The target was a YdhG-like domain-containing protein from Bacteroidota.

Target sequence: MAELKTKPENVDIKAFIDALPDEQRDDCNYLLKTMQKITGEKPEFWTGGMIGFGRYTYQGKTCSGEWFPLGFSPRKNYLSIYLLGYIDESDPLLTNLGKFKAGKGCLNIKRLSDIDKPVLEQIIKNNNKK

Starting minibinder sequence: SLSPADILGESAARLVAEMVEDGEESKIAQIIKSGMLNAFFGSLEDLGIDPEEAIRKYARLIKSPKARREFIRLVREAGQ

Here is the predicted structure of the unmutated complex.
């Protein structure tokens, strides 16, 4: 049984966000506040520059490890939002969200100004109930 | 110590291998795999690491030829 090495790290989240370019910093501060408010979870810094809210234990046949139900990560040219809810692009919420690229468990958004924040908040709320 | 890309690359490779060998992929496994691949690719971009270099480094962790081909396909797809 192999253990996945993705896990929370002891990194100062405020310092991490404060070091970002101004526009990303504002977007990340919004996500930090919004996700914490919706989930009631304390944010944790994860391997790879990800900020997660809550913990999920994955137990597979050959590997096990931890992940998080909700999170985000600032990248060089975009923001990634991570969700444990299956992302179905036919969902009316997604058709009204704005400009994004989606995988089954993530949304990539260039800037929050490209999306409808109330719609994003509803997507996050729906993910949190699962 | 391992870099974030090393950790995410190894983790993503192991998840892909398990899911390919299972034959049926649960929704939760698909979601976590998708998230880890997204994070892995993001870490490569942040570090300026070429996806082909990452494929060479991490695909060899996967012994099953079928799973290895799928990992390579997924990493290349993420780079588009």
């Amino acid at each position: 049984m192999a253990e996945l090495k993705t896990k929370p790290e002891n990194v100062d989240i405020k310092a991490f966000i404060d070091a970002l370019p101004d526009e990303q910093r504002d977007d990340c501060n919004y996500l930090l506040k919004t996700m914490q408010k919706i989930t009631g979870e304390k944010p944790e810094f994860w391997t790879g520059g990800m900020i997660g809210f809550g913990r999920y234990t994955y137990q597979g046949k050959t590997c096990s490890g931890e992940w998080f139900p909700l999170g985000f990560s600032p990248r060089k040219n975009y923001l990634s939002i991570y969700l444990l809810g299956y992302i179905d692009e036919s969902d009316p919420l997604l058709t009204n969200l704005g400009k994004f690229k989606a995988g089954k468990g993530c949304l990539n958004i260039k800037r929050l100004s490209d999306i409808d924040k109330p719609v994003l908040e509803q997507i996050i709320k729906n993910n949190n109930k699962k | 110590s391992l870099s974030p890309a090393d950790i995410l690359g190894e983790s993503a490779a192991r998840l892909v291998a398990e899911m390919v060998e299972d034959g049926e992929e649960s929704k939760i496994a698909q979601i976590i795999k998708s998230g880890m691949l997204n994070a892995f690719f993001g870490s490569l971009e942040d570090l300026g690491i070429d996806p082909e270099e990452a494929i060479r480094k991490y695909a060899r962790l996967i012994k099953s030829p079928k799973a290895r081909r799928e990992f390579i396909r997924l990493v290349r797809e993420a780079g588009q």

All structures and binding effects described here were inferred by computation rather than observed.

The first step put arginine in place of Gln30, in the binder's second helix, and left predicted binding about as it was. Glutamine had rested against target Lys104, whereas arginine found no lasting partner, which suggested that this contact mattered little. The starting sequence remained the working design.

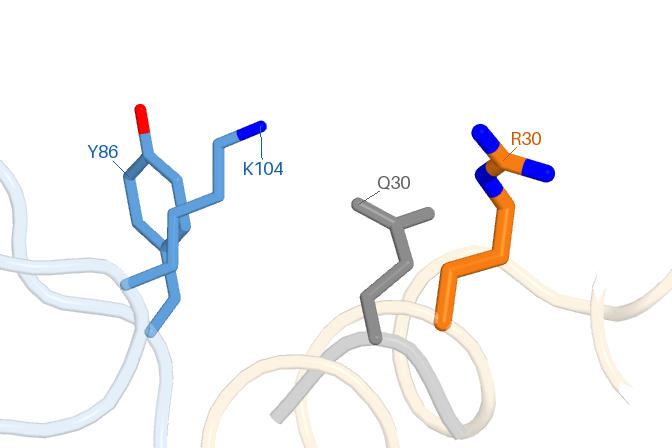
Arginine (orange) in place of binder Gln30 (gray), with target Tyr86 and Lys104 in blue. The close-ups each come from a single predicted structure, whose polar contacts are dashed; the text counts only contacts that most of the models share.

By the model's reckoning, the variant with glutamine in place of Met36 was a far weaker binder than the working design. Methionine had reached from the second helix to target Leu4, Thr6 and Trp67, and the variant could not be placed reliably on the target. A polar amide was probably a poor match for this largely nonpolar patch, and Met36 stayed.

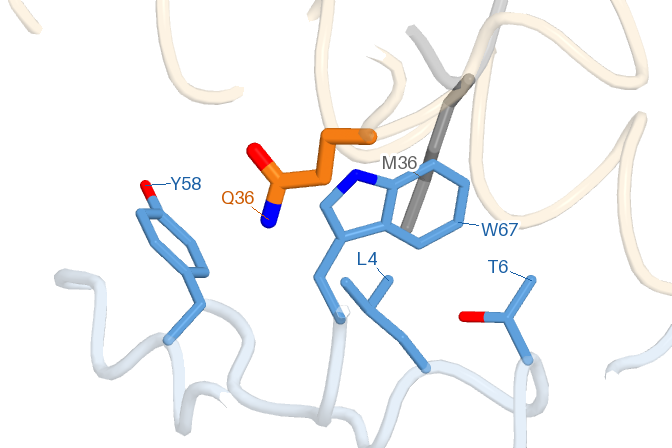
Glutamine in place of binder Met36, laid onto the earlier pose, with target Leu4, Thr6 and Trp67.

Taken on its own, proline in place of Gly42 appeared to disfavor predicted binding strongly. Glycine had only grazed target Arg75 and Tyr78, yet the variant had no convincing binding mode and was dropped. Proline lacks the backbone hydrogen a helix relies on, so it may have distorted the second helix or crowded the target with its ring.

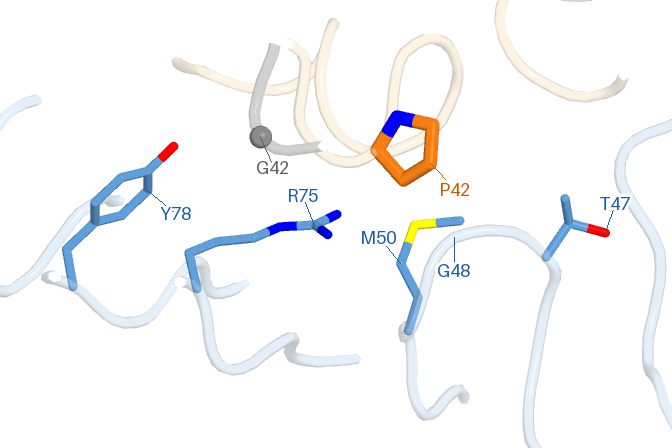
Proline in place of binder Gly42, laid onto the earlier pose, with target Met50, Arg75 and Tyr78.

The variant with aspartate in place of Ala39 showed a large loss in predicted affinity. This second-helix alanine had nestled against target Met50 and Tyr82 while its backbone hydrogen-bonded to Arg75. No dependable complex emerged with aspartate, plausibly because burying a charge there cost more than the nearby arginine could repay. Alanine was retained.

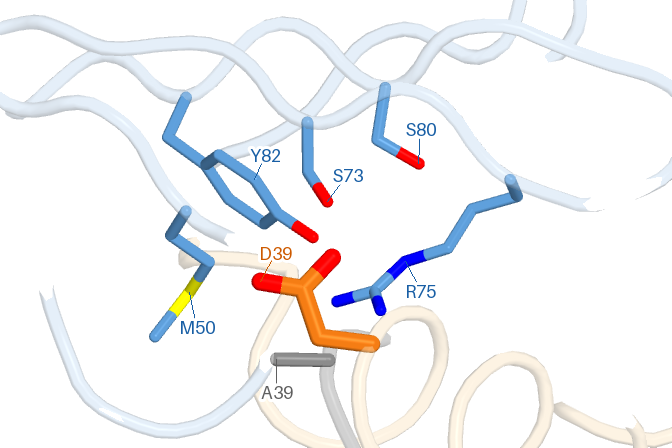
Aspartate in place of binder Ala39, laid onto the earlier pose, with target Met50, Arg75 and Tyr82.

Judged against the working design, aspartate in place of Ser11 together with asparagine in place of Glu18 conferred improved predicted binding. Both lay in the first helix. Serine had simply touched target Leu4; aspartate kept that contact, met Lys5, and hydrogen-bonded to the Lys5 and Thr6 backbone and the Thr6 side chain. Asparagine kept a hydrogen bond to target Thr62 and touched Cys63, but gave up glutamate's bonds to Tyr58 and the neighboring loop backbone. A carboxylate suits exposed backbone amides, which made Asp11 an attractive explanation, but this step could not separate the mutations. Both entered the working design.

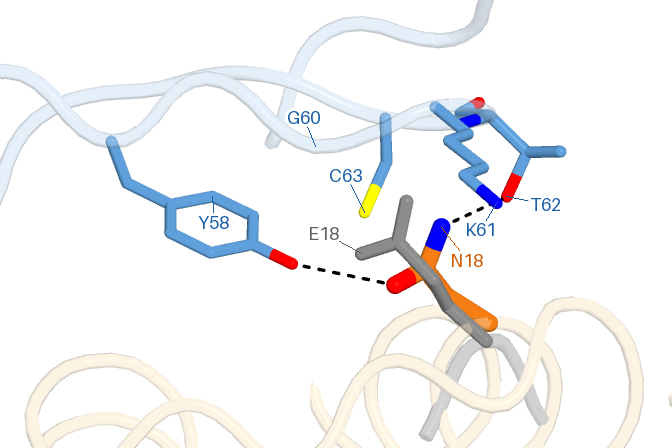
Asparagine in place of binder Glu18, with target Tyr58, Lys61, Thr62 and Cys63.

Glutamate in place of Gly42 in the binder greatly weakened predicted binding. Where glycine had made only glancing contact, glutamate formed a salt bridge with target Arg75 and hydrogen bonds to Ser80 and Tyr82. However, the binder shifted, and its Leu8, Ser34 and Asn38 lost interactions with target Thr6, Lys104 and Ser80, respectively. Appealing new bonds can come at the expense of the overall fit, as they seemed to here. Gly42 stayed.

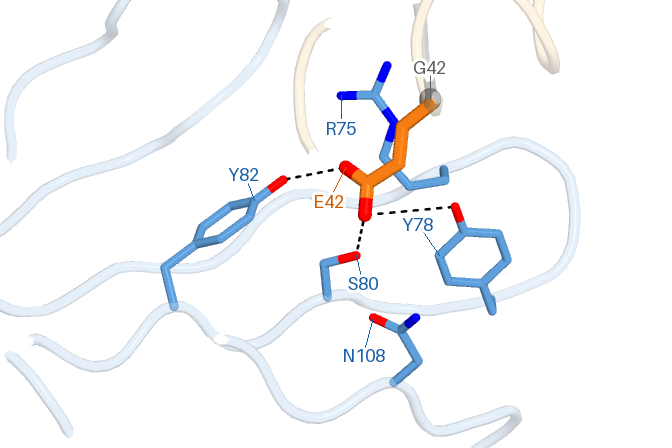
Glutamate in place of binder Gly42, with target Arg75, Tyr78, Ser80 and Tyr82.

As modelled, the variant with alanine in place of Leu15 was a much weaker binder than the working design. Leucine had extended from the first helix to target Leu4 and Tyr58, while alanine held no steady contact. The binder moved, and hydrogen bonds from both helices were lost. Leucine's nonpolar bulk probably helped seat the whole interface, and it was kept.

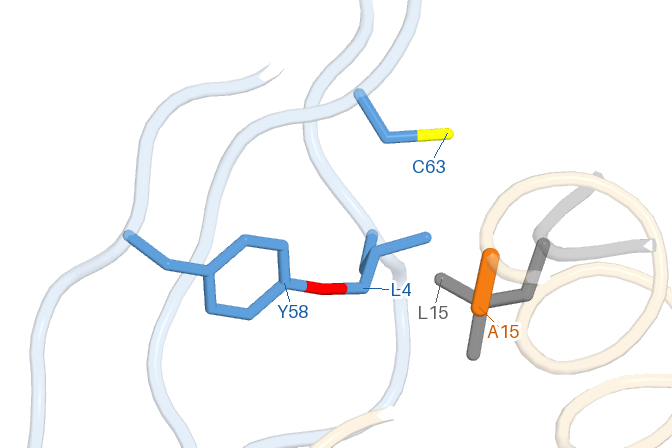
Alanine in place of binder Leu15, with target Leu4, Tyr58 and Cys63.

Taken together, leucine in place of Asn18 and valine in place of Ile31 appeared to disfavor computed binding strongly. Asparagine had hydrogen-bonded to target Thr62, and isoleucine, in the second helix, had leaned on target Leu84. Leucine's side chain cannot make that bond and valine has less reach, so either could have been responsible. The variant yielded no trustworthy arrangement to inspect, and neither mutation was carried forward.

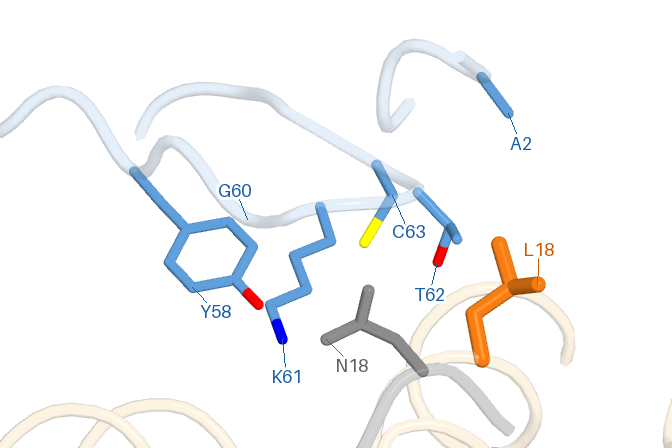
Leucine in place of binder Asn18, laid onto the earlier pose, with target Tyr58, Thr62 and Cys63.

The variant with valine in place of Asn38 showed a loss in computed affinity. Valine preserved this second-helix position's packing against target Tyr82 and Cys106, but not its hydrogen bonds to Ser80, Tyr82 and Asn108. Filling the space was apparently not enough among these polar groups, and asparagine remained.

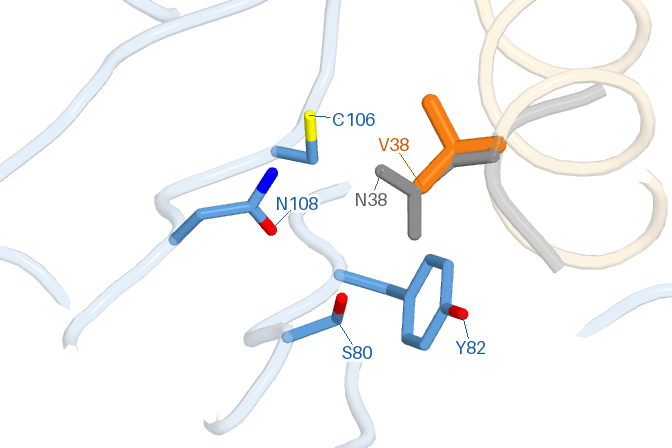
Valine in place of binder Asn38, with target Ser80, Tyr82, Cys106 and Asn108.

Compared with the working design, phenylalanine in place of Asp11 plus glycine in place of Ala39 conferred sharply diminished predicted binding. The ring lay against target Lys5 and Thr47 but lacked aspartate's hydrogen bonds, and binder Ile7 and Leu8 lost their contacts nearby. Glycine kept the backbone bond to target Arg75 but no longer touched Met50. New contacts from binder Phe40 and Ser43 evidently did not compensate. The pair was discarded, with each mutation's share of the loss unknown.

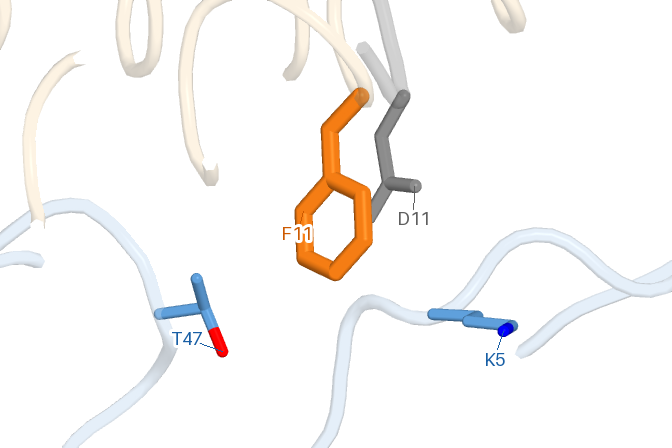
Phenylalanine in place of binder Asp11, with the old binder laid onto the new pose beside target Lys5 and Thr47.

Lysine in place of Ile28, in the binder's second helix, strengthened predicted binding. Isoleucine had touched target Tyr56 in the working design, and lysine reached both Tyr56 and Leu84. No salt bridge appeared, so the benefit may have come from lysine's long hydrocarbon stem, which can pack while its charged tip stays in water. Lys28 joined the working design.

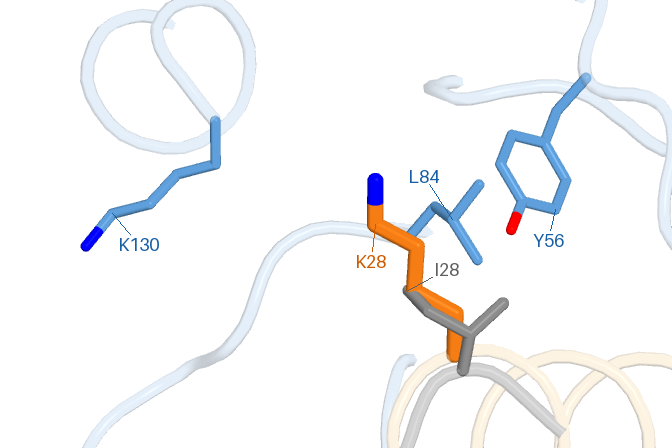
Lysine in place of binder Ile28, with target Tyr56, Leu84 and Lys130.

By the model's estimate, the variant with aspartate in place of Glu24 was about as good a binder as the working design. Glutamate, in the loop between the helices, had had no stable partner, whereas aspartate hydrogen-bonded to target Tyr58. Binder Lys28 and Ile32 meanwhile lost touch with target Leu84, perhaps offsetting the gain. The mutation was not adopted.

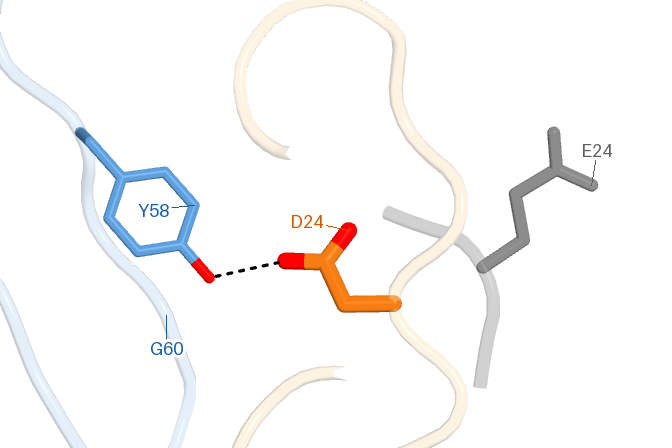
Aspartate in place of binder Glu24, with the old binder laid onto the new pose beside target Tyr58 and Gly60.

On its own, aspartate in place of Ser34 appeared roughly neutral for predicted binding. This second-helix position still lay against target Lys104 but lost its hydrogen bond to that residue's backbone, and binder Asn38 lost its bond to target Asn108. Those particular bonds thus seemed dispensable. The working design kept serine.

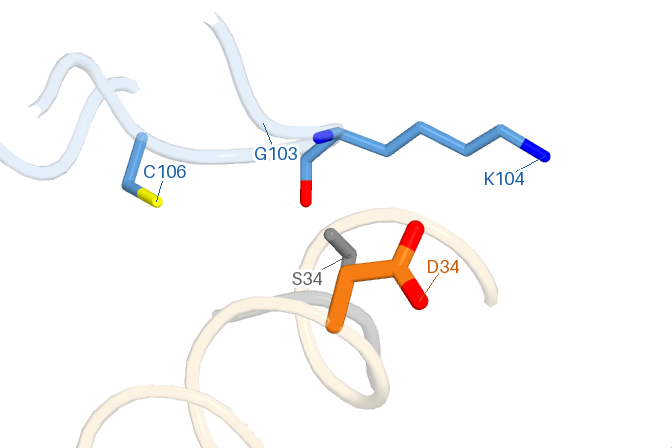
Aspartate in place of binder Ser34, with target Gly103, Lys104 and Cys106.

The variant with glutamate in place of Asn18, a return to the starting residue, showed a gain in predicted affinity. Asparagine had engaged target Thr62 and Cys63. The longer glutamate hydrogen-bonded to Tyr58 and the backbone of Lys61, Thr62 and Cys63, as though that target loop cupped its carboxylate. Glu18 was carried forward. The result also suggested that Asp11 had driven the earlier paired gain, although that mutation was never tested alone.

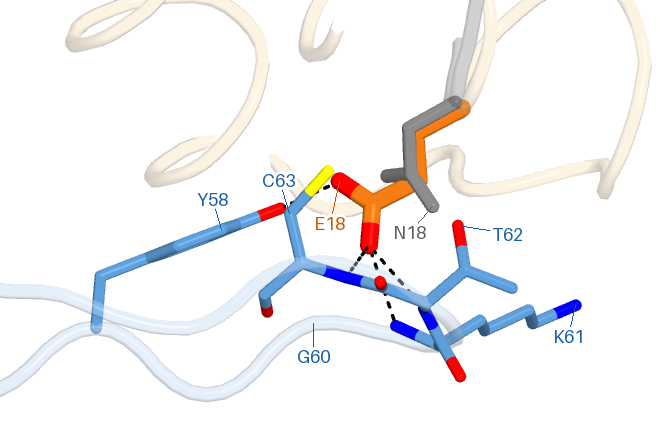
Glutamate in place of binder Asn18, with target Tyr58 and Gly60 through Cys63.

Judged against the working design, asparagine in place of Asp46 conferred no appreciable change in predicted binding. Aspartate, in the second helix, had formed a salt bridge with target Arg75 and a hydrogen bond to the Lys76 backbone. Asparagine stayed against Arg75 and bonded to the target's Pro74 backbone instead, so the charge itself seemed replaceable. Asp46 was left in place.

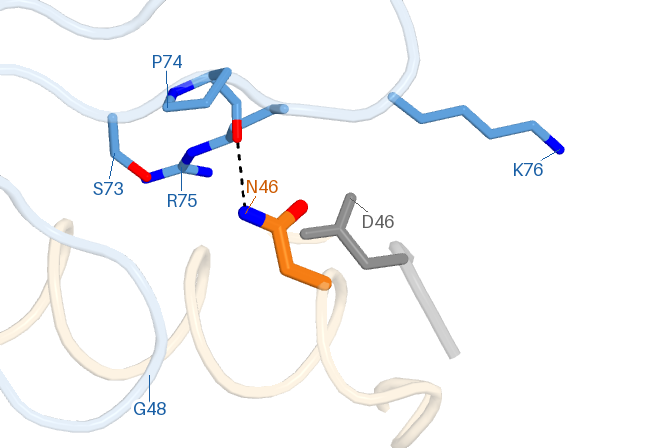
Asparagine in place of binder Asp46, with target Pro74, Arg75 and Lys76.

Leucine in place of Asp46 in the binder weakened predicted binding and was not kept. Leucine touched target Lys76 but offered neither the salt bridge nor a hydrogen bond. Since neutral asparagine had been tolerated, the likelier cause was the loss of polar bonding to this loop, rather than of charge alone.

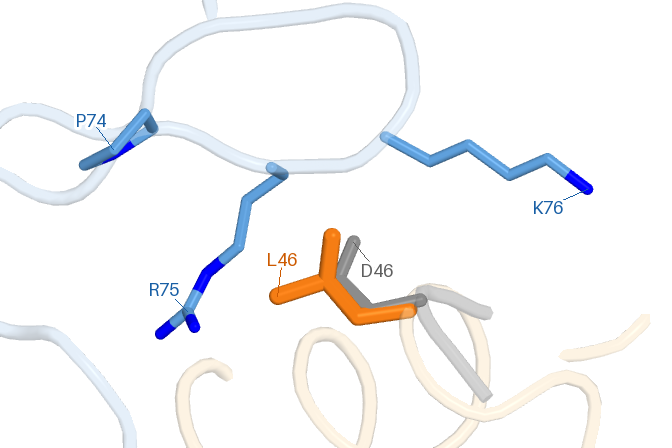
Leucine in place of binder Asp46, with target Pro74, Arg75 and Lys76.

The best design overall carried aspartate in place of Ser11 and lysine in place of Ile28, with Glu18 restored. It was predicted to bind far better than the starting design, and its interface was modelled with confidence.

Final sequence: SLSPADILGEDAARLVAEMVEDGEESKKAQIIKSGMLNAFFGSLEDLGIDPEEAIRKYARLIKSPKARREFIRLVREAGQ

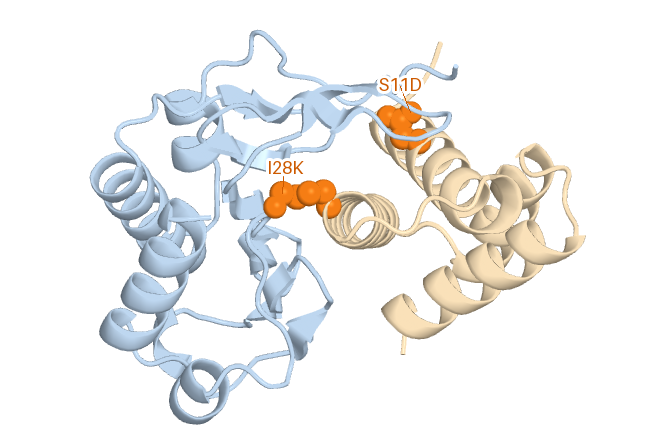
The final complex, with the target pale blue, the binder pale orange, and binder Asp11 and Lys28 as orange spheres.

The predictions favored a binder with a nonpolar center: Leu15 against target Leu4 and Tyr58, Met36 against target Thr6 and Trp67, and a small Ala39 against target Met50. Binder Ile31 and Ile32 also packed at the interface, though neither was tested alone, and the long Lys28 was preferred to isoleucine beside target Tyr56 and Leu84. Around that center, they favored hydrogen-bonding side chains: Asp11 and Glu18 facing the backbone of target loops, Asn38 among target Ser80, Tyr82 and Asn108, and aspartate or asparagine at binder position 46 near target Arg75. Binder positions 24, 30 and 34 tolerated the mutations tried. The predictions argued against shrinking Leu15, making Met36 polar or Ala39 charged, putting nonpolar residues at 38 or 46, and replacing Gly42, where the target seemed to leave little room for a side chain.